Designing a minibinder against a Kurthia GRAM domain protein

The chemical problem at this site is how to cover an exposed strand edge and a neighboring helix at once. The strand offers backbone groups that need hydrogen-bond partners, while the surface around it mixes greasy side chains with charged and polar ones. The target is a GRAM domain protein from Kurthia, possibly just one domain of it. All structures here are models, and every verdict on binding is a prediction drawn from them, not a measurement.

Target: MENTTSISTHLHAFLNKNERVQVQLVGNFAYVHAETKGTLFATNERICFYAHDDSAFLTFDYYEIDAVILHPDEVIFYNQGERHILSDIEQGNVEEFNQFVIDRMQIKS

Starting binder, 81 residues: QEKYYEFGGYKIYEKSKDTVVVIIVVDIEKMPDEEISELVLKIIQDIRKENPGKRIQIFVVENEEYYDKLLEFLLKRRKLQ

The predicted pose of the binder on its target:
Amino acid sequence: MENTTSISTHLHAFLNKNERVQVQLVGNFAYVHAETKGTLFATNERICFYAHDDSAFLTFDYYEIDAVILHPDEVIFYNQGERHILSDIEQGNVEEFNQFVIDRMQIKS
Amino acid sequence: QEKYYEFGGYKIYEKSKDTVVVIIVVDIEKMPDEEISELVLKIIQDIRKENPGKRIQIFVVENEEYYDKLLEFLLKRRKLQ
């Protein structure tokens, strides 16, 4: 699918100069009071979510992630006490994503 | 300063003096998401009370095999830093 390439092109506008997308997933993202299809991606600096209908671009600093639930089919994390879930995942590897996030959470700034 | 102790069915591991890591084994197929959320928030509150100013990292895993794998990874990661 060309969605990954297209998303990468759009992401340059939102990313810092030395920021690079390392892993990404496509699915249905539920957060606080909203739920929409998009791309959840992890960079060397943060987790980001880009809604495919352009309704949202959200970011989550690794330092502010309080919890990760290691679910085989979904990505579930808590940021500042709020649950975020990516489900119905169409693209990407959940284990790879979770491993990368947990690894970045261990890095001291 | 590695610490390991049980509290209310949790296993708590202190990664450093600045960070407290908690790994919880929960049957995620049986426990409702809202109950897991309440548990996570309760643990955060409890740890902050005894460890003010520290970063908290909670990992919920589905069984003891994943617990062992995650703990091994976290301990290895500490040695590489």

The binder's fourth strand pairs with the target's edge, Ile58 and Val60 making backbone hydrogen bonds to target Asp66, Val68 and Leu70. Its first helix lies across target Tyr78, and its second meets the target helix running from Gln99 to Gln106. Mutations always refer to the binder, and each trial is built on and compared with the best design so far.

Trial 1 is I58V/F59M/Q81T. Ile58 rests against target Ala67, Phe59 sits among target Val68, Ile102 and Met105, and Gln81 hydrogen-bonds to the target's Gln106 backbone. The variant underperforms in silico. Val58 preserves the strand pairing, but Met59 keeps only the Ile102 contact and Thr81 has no steady partner, so the cost probably comes from those two.

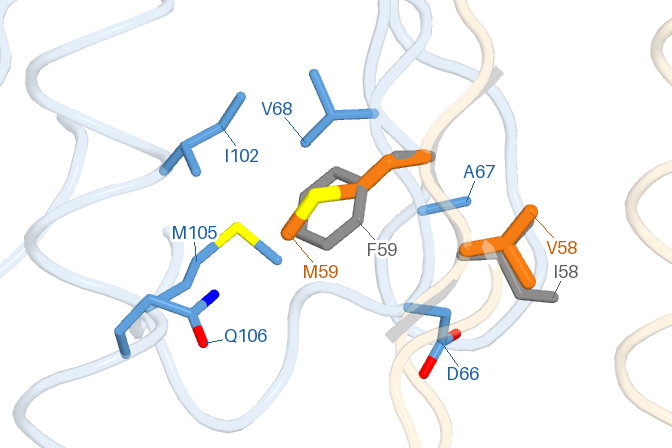
I58V and F59M near target Val68, Ile102 and Met105, with old side chains gray, new ones orange and target residues blue. Dashes in these pictures mark polar contacts in a single prediction; some don't hold up in repeat predictions, and the text doesn't count them.

Trial 2, S37A/L70A, changes a serine lying against target Tyr78 and a leucine touching target Ile102. Predicted affinity decreases sharply. The model cannot place the binder reliably, so there are no contacts to interpret, though shortening the leucine plausibly removes hydrophobic support between the helices.

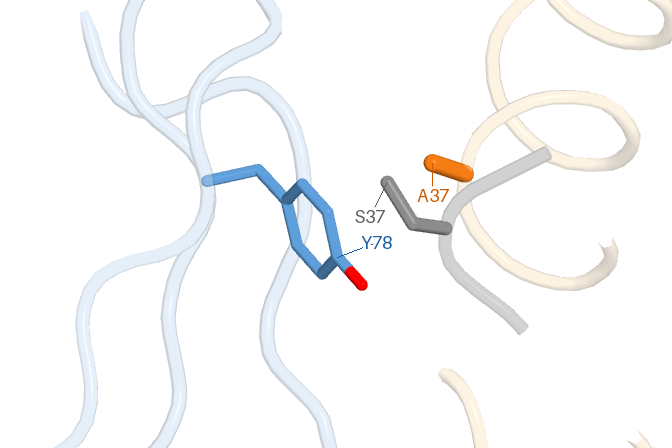
S37A beside target Tyr78.

Trial 3, S37D/R77K, alters the same serine along with Arg77, which forms a salt bridge to target Asp103 and touches target Gln106. The pair is predicted to boost binding and is carried forward. Asp37 adds a hydrogen bond to Tyr78, whose hydroxyl is a natural donor for a carboxylate. Lys77 keeps the Gln106 contact without the salt bridge in this model. The new bond is the likelier source of the gain, but neither mutation is tested alone.

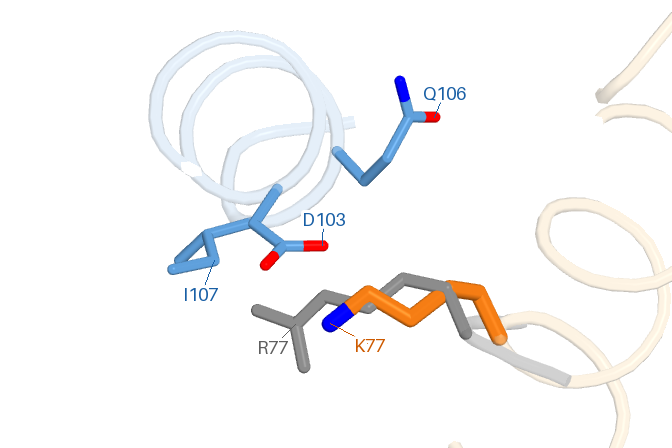
R77K with target Asp103, Gln106 and Ile107.

In trial 4, R55W/Q57V, the arginine being replaced hydrogen-bonds to the backbone of target Tyr62, Tyr63 and Met105, and the glutamine to the target's Met105 backbone and Gln106. This is expected to be a much weaker binder. Trp55 still leans on Tyr63 and Val57 only grazes the surface. All those hydrogen bonds disappear, and new salt bridges from binder Asp33 and Asp37 to target Arg83 apparently cannot compensate.

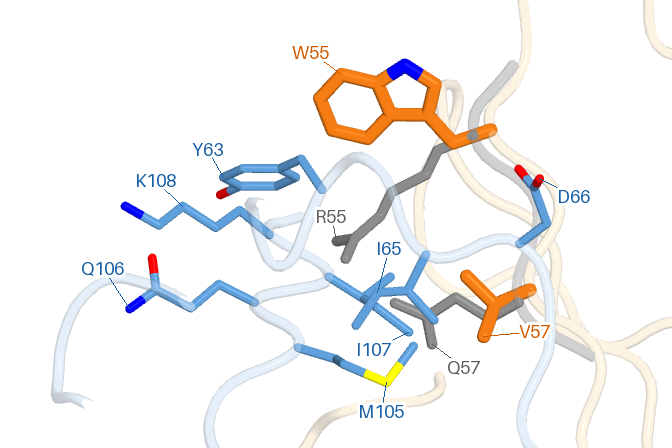
R55W and Q57V near target Tyr63, Asp66, Met105 and Gln106.

Trial 5 is K15F/E29D/D68N. Lys15 hydrogen-bonds to target Gln106, while binder Glu29 and Asp68 have no lasting contact with the target. It outperforms the best design so far in silico, and all three mutations are kept. None of the new residues engages the target steadily, so their contacts do not explain the gain. In models of this updated design, binder Lys77 reaches target Asp103 and binder Arg48 pairs with target Asp66.

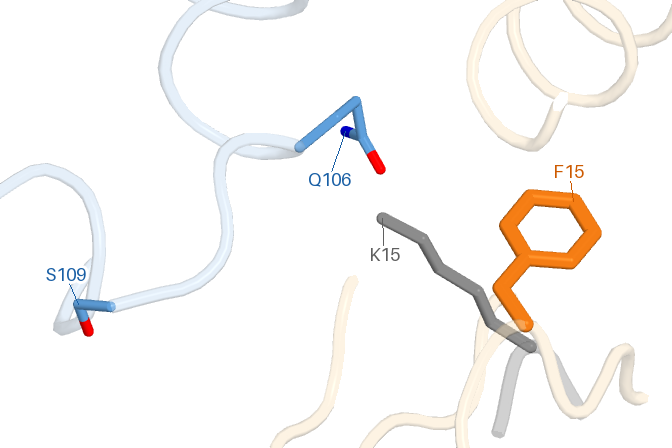
K15F near target Gln106 and Ser109.

Trial 6, D33T/L74M, replaces an aspartate whose backbone bonds to target Arg83 and a leucine resting on target Gln106. It is predicted to be deleterious. Thr33 only brushes Arg83, and Met74 makes glancing contact with target Ile102 and Gln106, suggesting a looser fit at both spots.

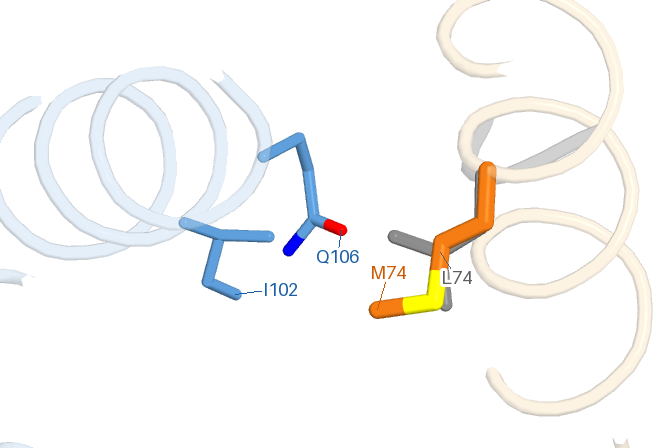
L74M beside target Ile102 and Gln106.

Trial 7 combines V61N/F73S/K77Q. Val61 touches target Leu70, Phe73 covers target Gln99, Ile102 and Asp103, and Lys77 pairs with that aspartate. Predicted affinity decreases steeply. Asn61 hardly meets its neighbor, Ser73 offers just a hydrogen bond to Gln99, and neutral Gln77 stays against the helix but cannot form a salt bridge. Hydrophobic coverage and charge pairing vanish together, and either could matter.

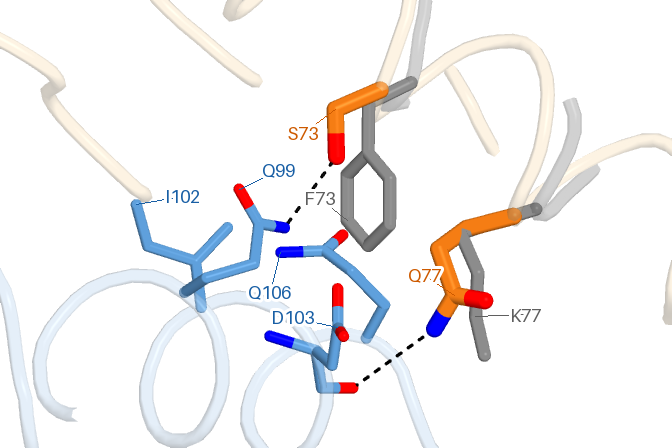
K77Q and F73S facing target Gln99, Ile102, Asp103 and Gln106.

Trial 8 is L41Y/F59I. Leu41 lies against target Tyr78 and Gly81, and Phe59 occupies the target's Val68, Ile102 and Met105 patch. The combination is predicted to diminish binding greatly. Tyr41 gains hydrogen bonds to target Asp66 and the Gly81 backbone, but the binder's Arg48 salt bridge is lost. Ile59 touches target Leu70 and Ile102, abandoning Val68 and Met105. The added polar bonds seem a poor trade for these losses.

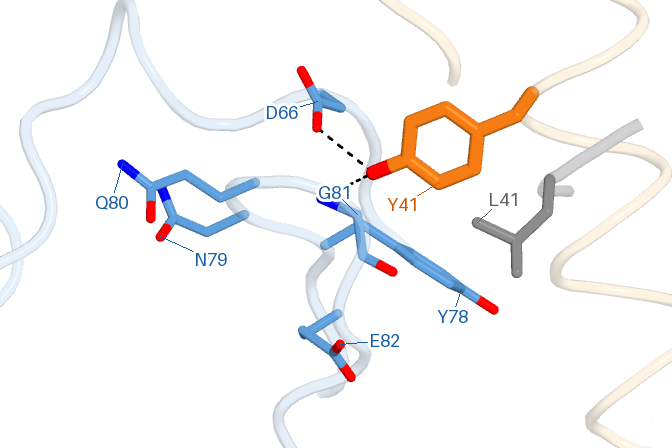
L41Y among target Asp66, Tyr78 and Gly81.

Trial 9, F59W/L74Q, changes that same phenylalanine and the leucine next to target Gln106. The design underperforms badly in silico. Trp59 touches target Val68, Ile102 and Gln106 but misses Met105. Gln74 bonds to Gln106, while binder Gln57 loses its own bond there. The larger ring may fit poorly, or the new amide may compete with an existing partner.

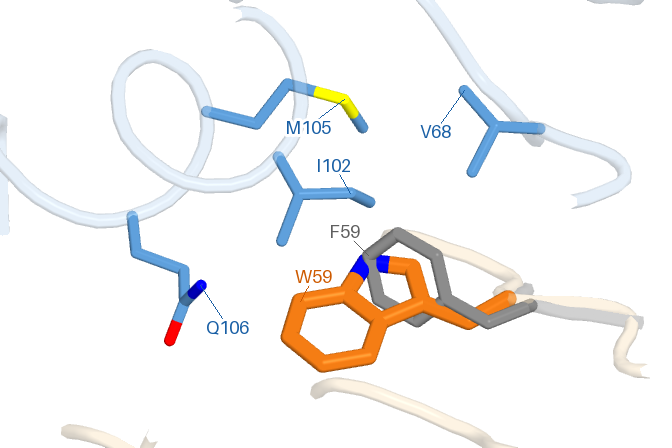
F59W with target Val68, Ile102, Met105 and Gln106.

Trial 10 makes F15V/V40F/E62L. Of the original residues, only Val40 has a steady contact, with target Tyr78. A far weaker binder is expected. Phe40 spreads over target Ala67, Ile69 and Tyr78, Leu62 reaches target Pro72, and Val15 remains unengaged. Meanwhile binder Asp37 and Leu41 stop packing against Tyr78 and the Arg48 salt bridge breaks, as though the bulky ring displaces the first helix.

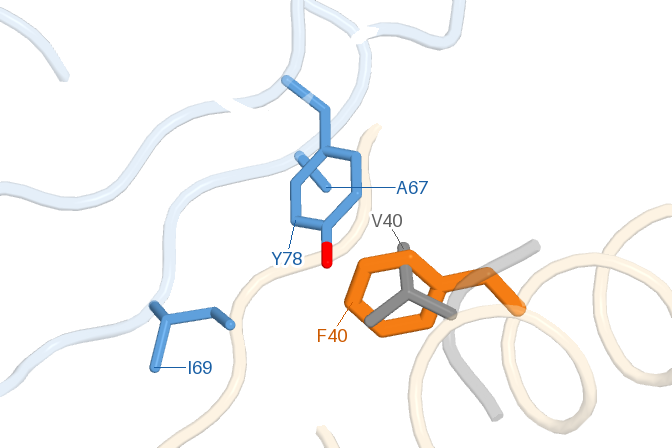
V40F against target Ala67, Ile69 and Tyr78.

For trial 11, D37H/F59T, the starting points are Asp37, bonded to target Tyr78 and touching target Arg83, and Phe59 in its hydrophobic patch. Predicted affinity decreases. His37 reproduces the aspartate's contacts, whereas Thr59 touches only target Leu70, and the binder's own Leu70 leaves target Ile102. That points toward the missing phenyl ring, although the lost charge at 37 may contribute.

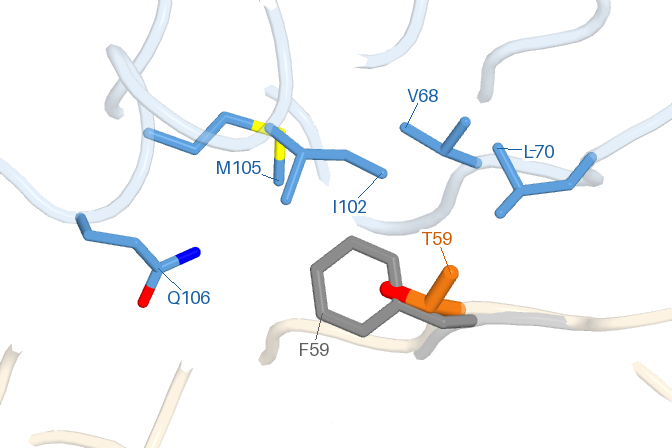
F59T near target Val68, Leu70, Ile102 and Met105.

Trial 12, F59A/K77G, changes the ring against target Val68, Ile102 and Met105 and the lysine paired with target Asp103. It is predicted to be strongly deleterious, and no trustworthy bound arrangement emerges. Alanine presumably leaves the patch uncovered, while glycine removes a charge and tends to destabilize helices.

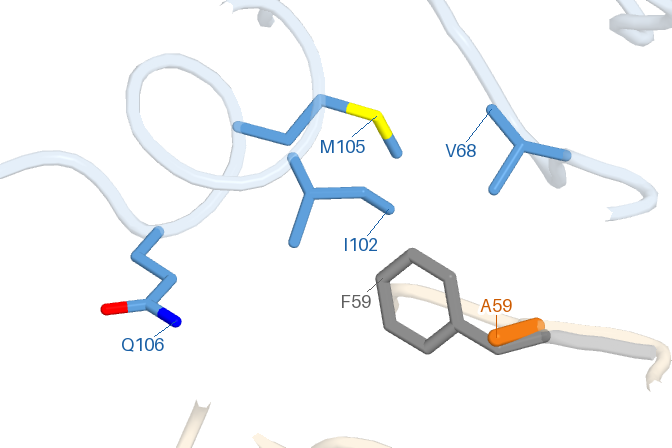
F59A with target Val68, Ile102, Met105 and Gln106.

Trial 13 is I28M/V61T, where Ile28 touches target His71 and Val61 touches target Leu70. It is predicted to be neutral and is not adopted. Met28 keeps His71 and adds target Ile69, while Thr61 makes only faint contact. Both positions may be tolerant, or a small gain may offset a small loss.

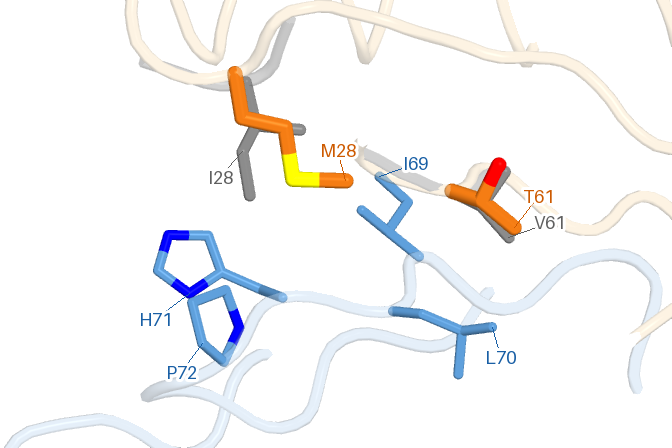
I28M and V61T along target Ile69, Leu70, His71 and Pro72.

Trial 14, R55D/E62M/F73T, replaces the arginine bonded to the target backbone, a glutamate with no steady partner, and the ring covering target Gln99, Ile102 and Asp103. The set is predicted to diminish binding severely. Asp55 disengages, Met62 skims target Pro72, and Thr73 scarcely reaches the helix. A carboxylate cannot donate hydrogen bonds to backbone carbonyls as arginine does, which likely compounds the loss of the ring.

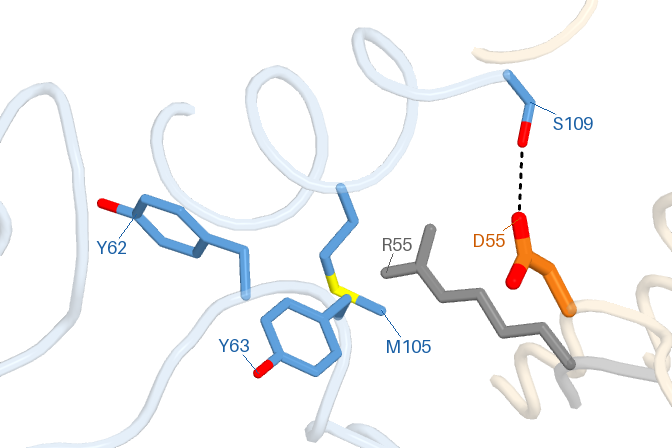
R55D near target Tyr62, Tyr63 and Met105.

Trial 15 is I28L/D37Q/V40A. Ile28 meets target His71, and both Asp37 and Val40 contact target Tyr78. The result is expected to be a weaker binder. Leu28 retains its contact, but Gln37 touches Tyr78 without a hydrogen bond and Ala40 falls short of it. Binder Leu41 also leaves that ring and the Arg48 salt bridge goes, suggesting a less secure first helix.

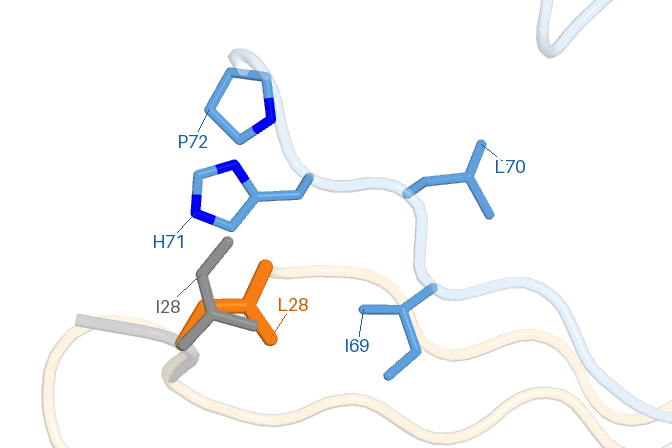
I28L near target Ile69 and His71.

Trial 16 applies R55V/I56A/Q57M. Arg55 and Gln57 supply hydrogen bonds around target Tyr62, Tyr63, Met105 and Gln106, while Ile56 just skirts target Ile65 and Asp66. This design underperforms in silico. Val55 loses contact, Ala56 stays marginal, and Met57 touches Met105 without bonding. Binder Ile58 also loses its backbone bond to Asp66, so this end of the strand probably relies on its polar anchors.

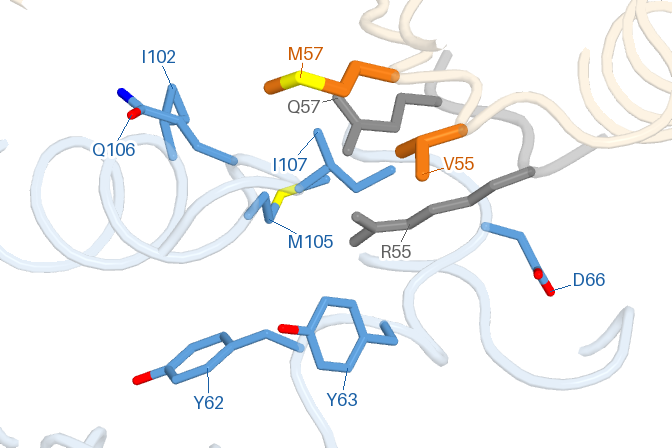
Q57M and R55V near target Tyr62, Tyr63, Met105 and Gln106.

The overall best is the trial 5 design, carrying K15F/E29D/S37D/D68N/R77K. It is expected to be a much stronger binder than the starting design, and its interface is modeled with confidence.

Final binder: QEKYYEFGGYKIYEFSKDTVVVIIVVDIDKMPDEEIDELVLKIIQDIRKENPGKRIQIFVVENEEYYNKLLEFLLKKRKLQ

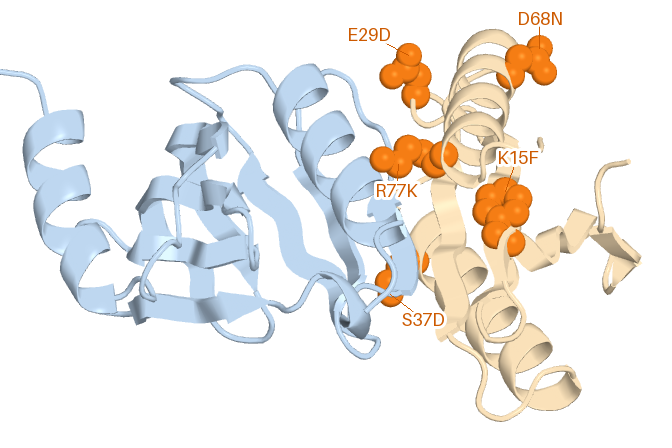
The final complex, with the target pale blue, the binder pale orange and side chains that differ from the start as orange spheres.

The predictions favor a binder that pairs with the target's strand edge through positions 58 and 60 and sets Phe59 against target Val68, Ile102 and Met105. Every replacement of that ring appears in a design predicted to bind less well, though always alongside other mutations. Nearby, the models prefer the hydrogen-bond donors Arg55 and Gln57. Against the target helix they favor hydrophobic Leu70, Phe73 and Leu74 on the binder, plus a positive charge at 77 facing target Asp103. Around target Tyr78 they favor a hydrogen-bonding Asp37 and aliphatic Val40 and Leu41, with binder Arg48 reaching target Asp66.

Binder positions 28 and 61 appear to allow modest changes. The predictions argue against aromatic bulk at 40 or 41, small polar residues at 73, and hydrophobic or acidic replacements for the strand's donors, even when a new side chain picks up contacts of its own.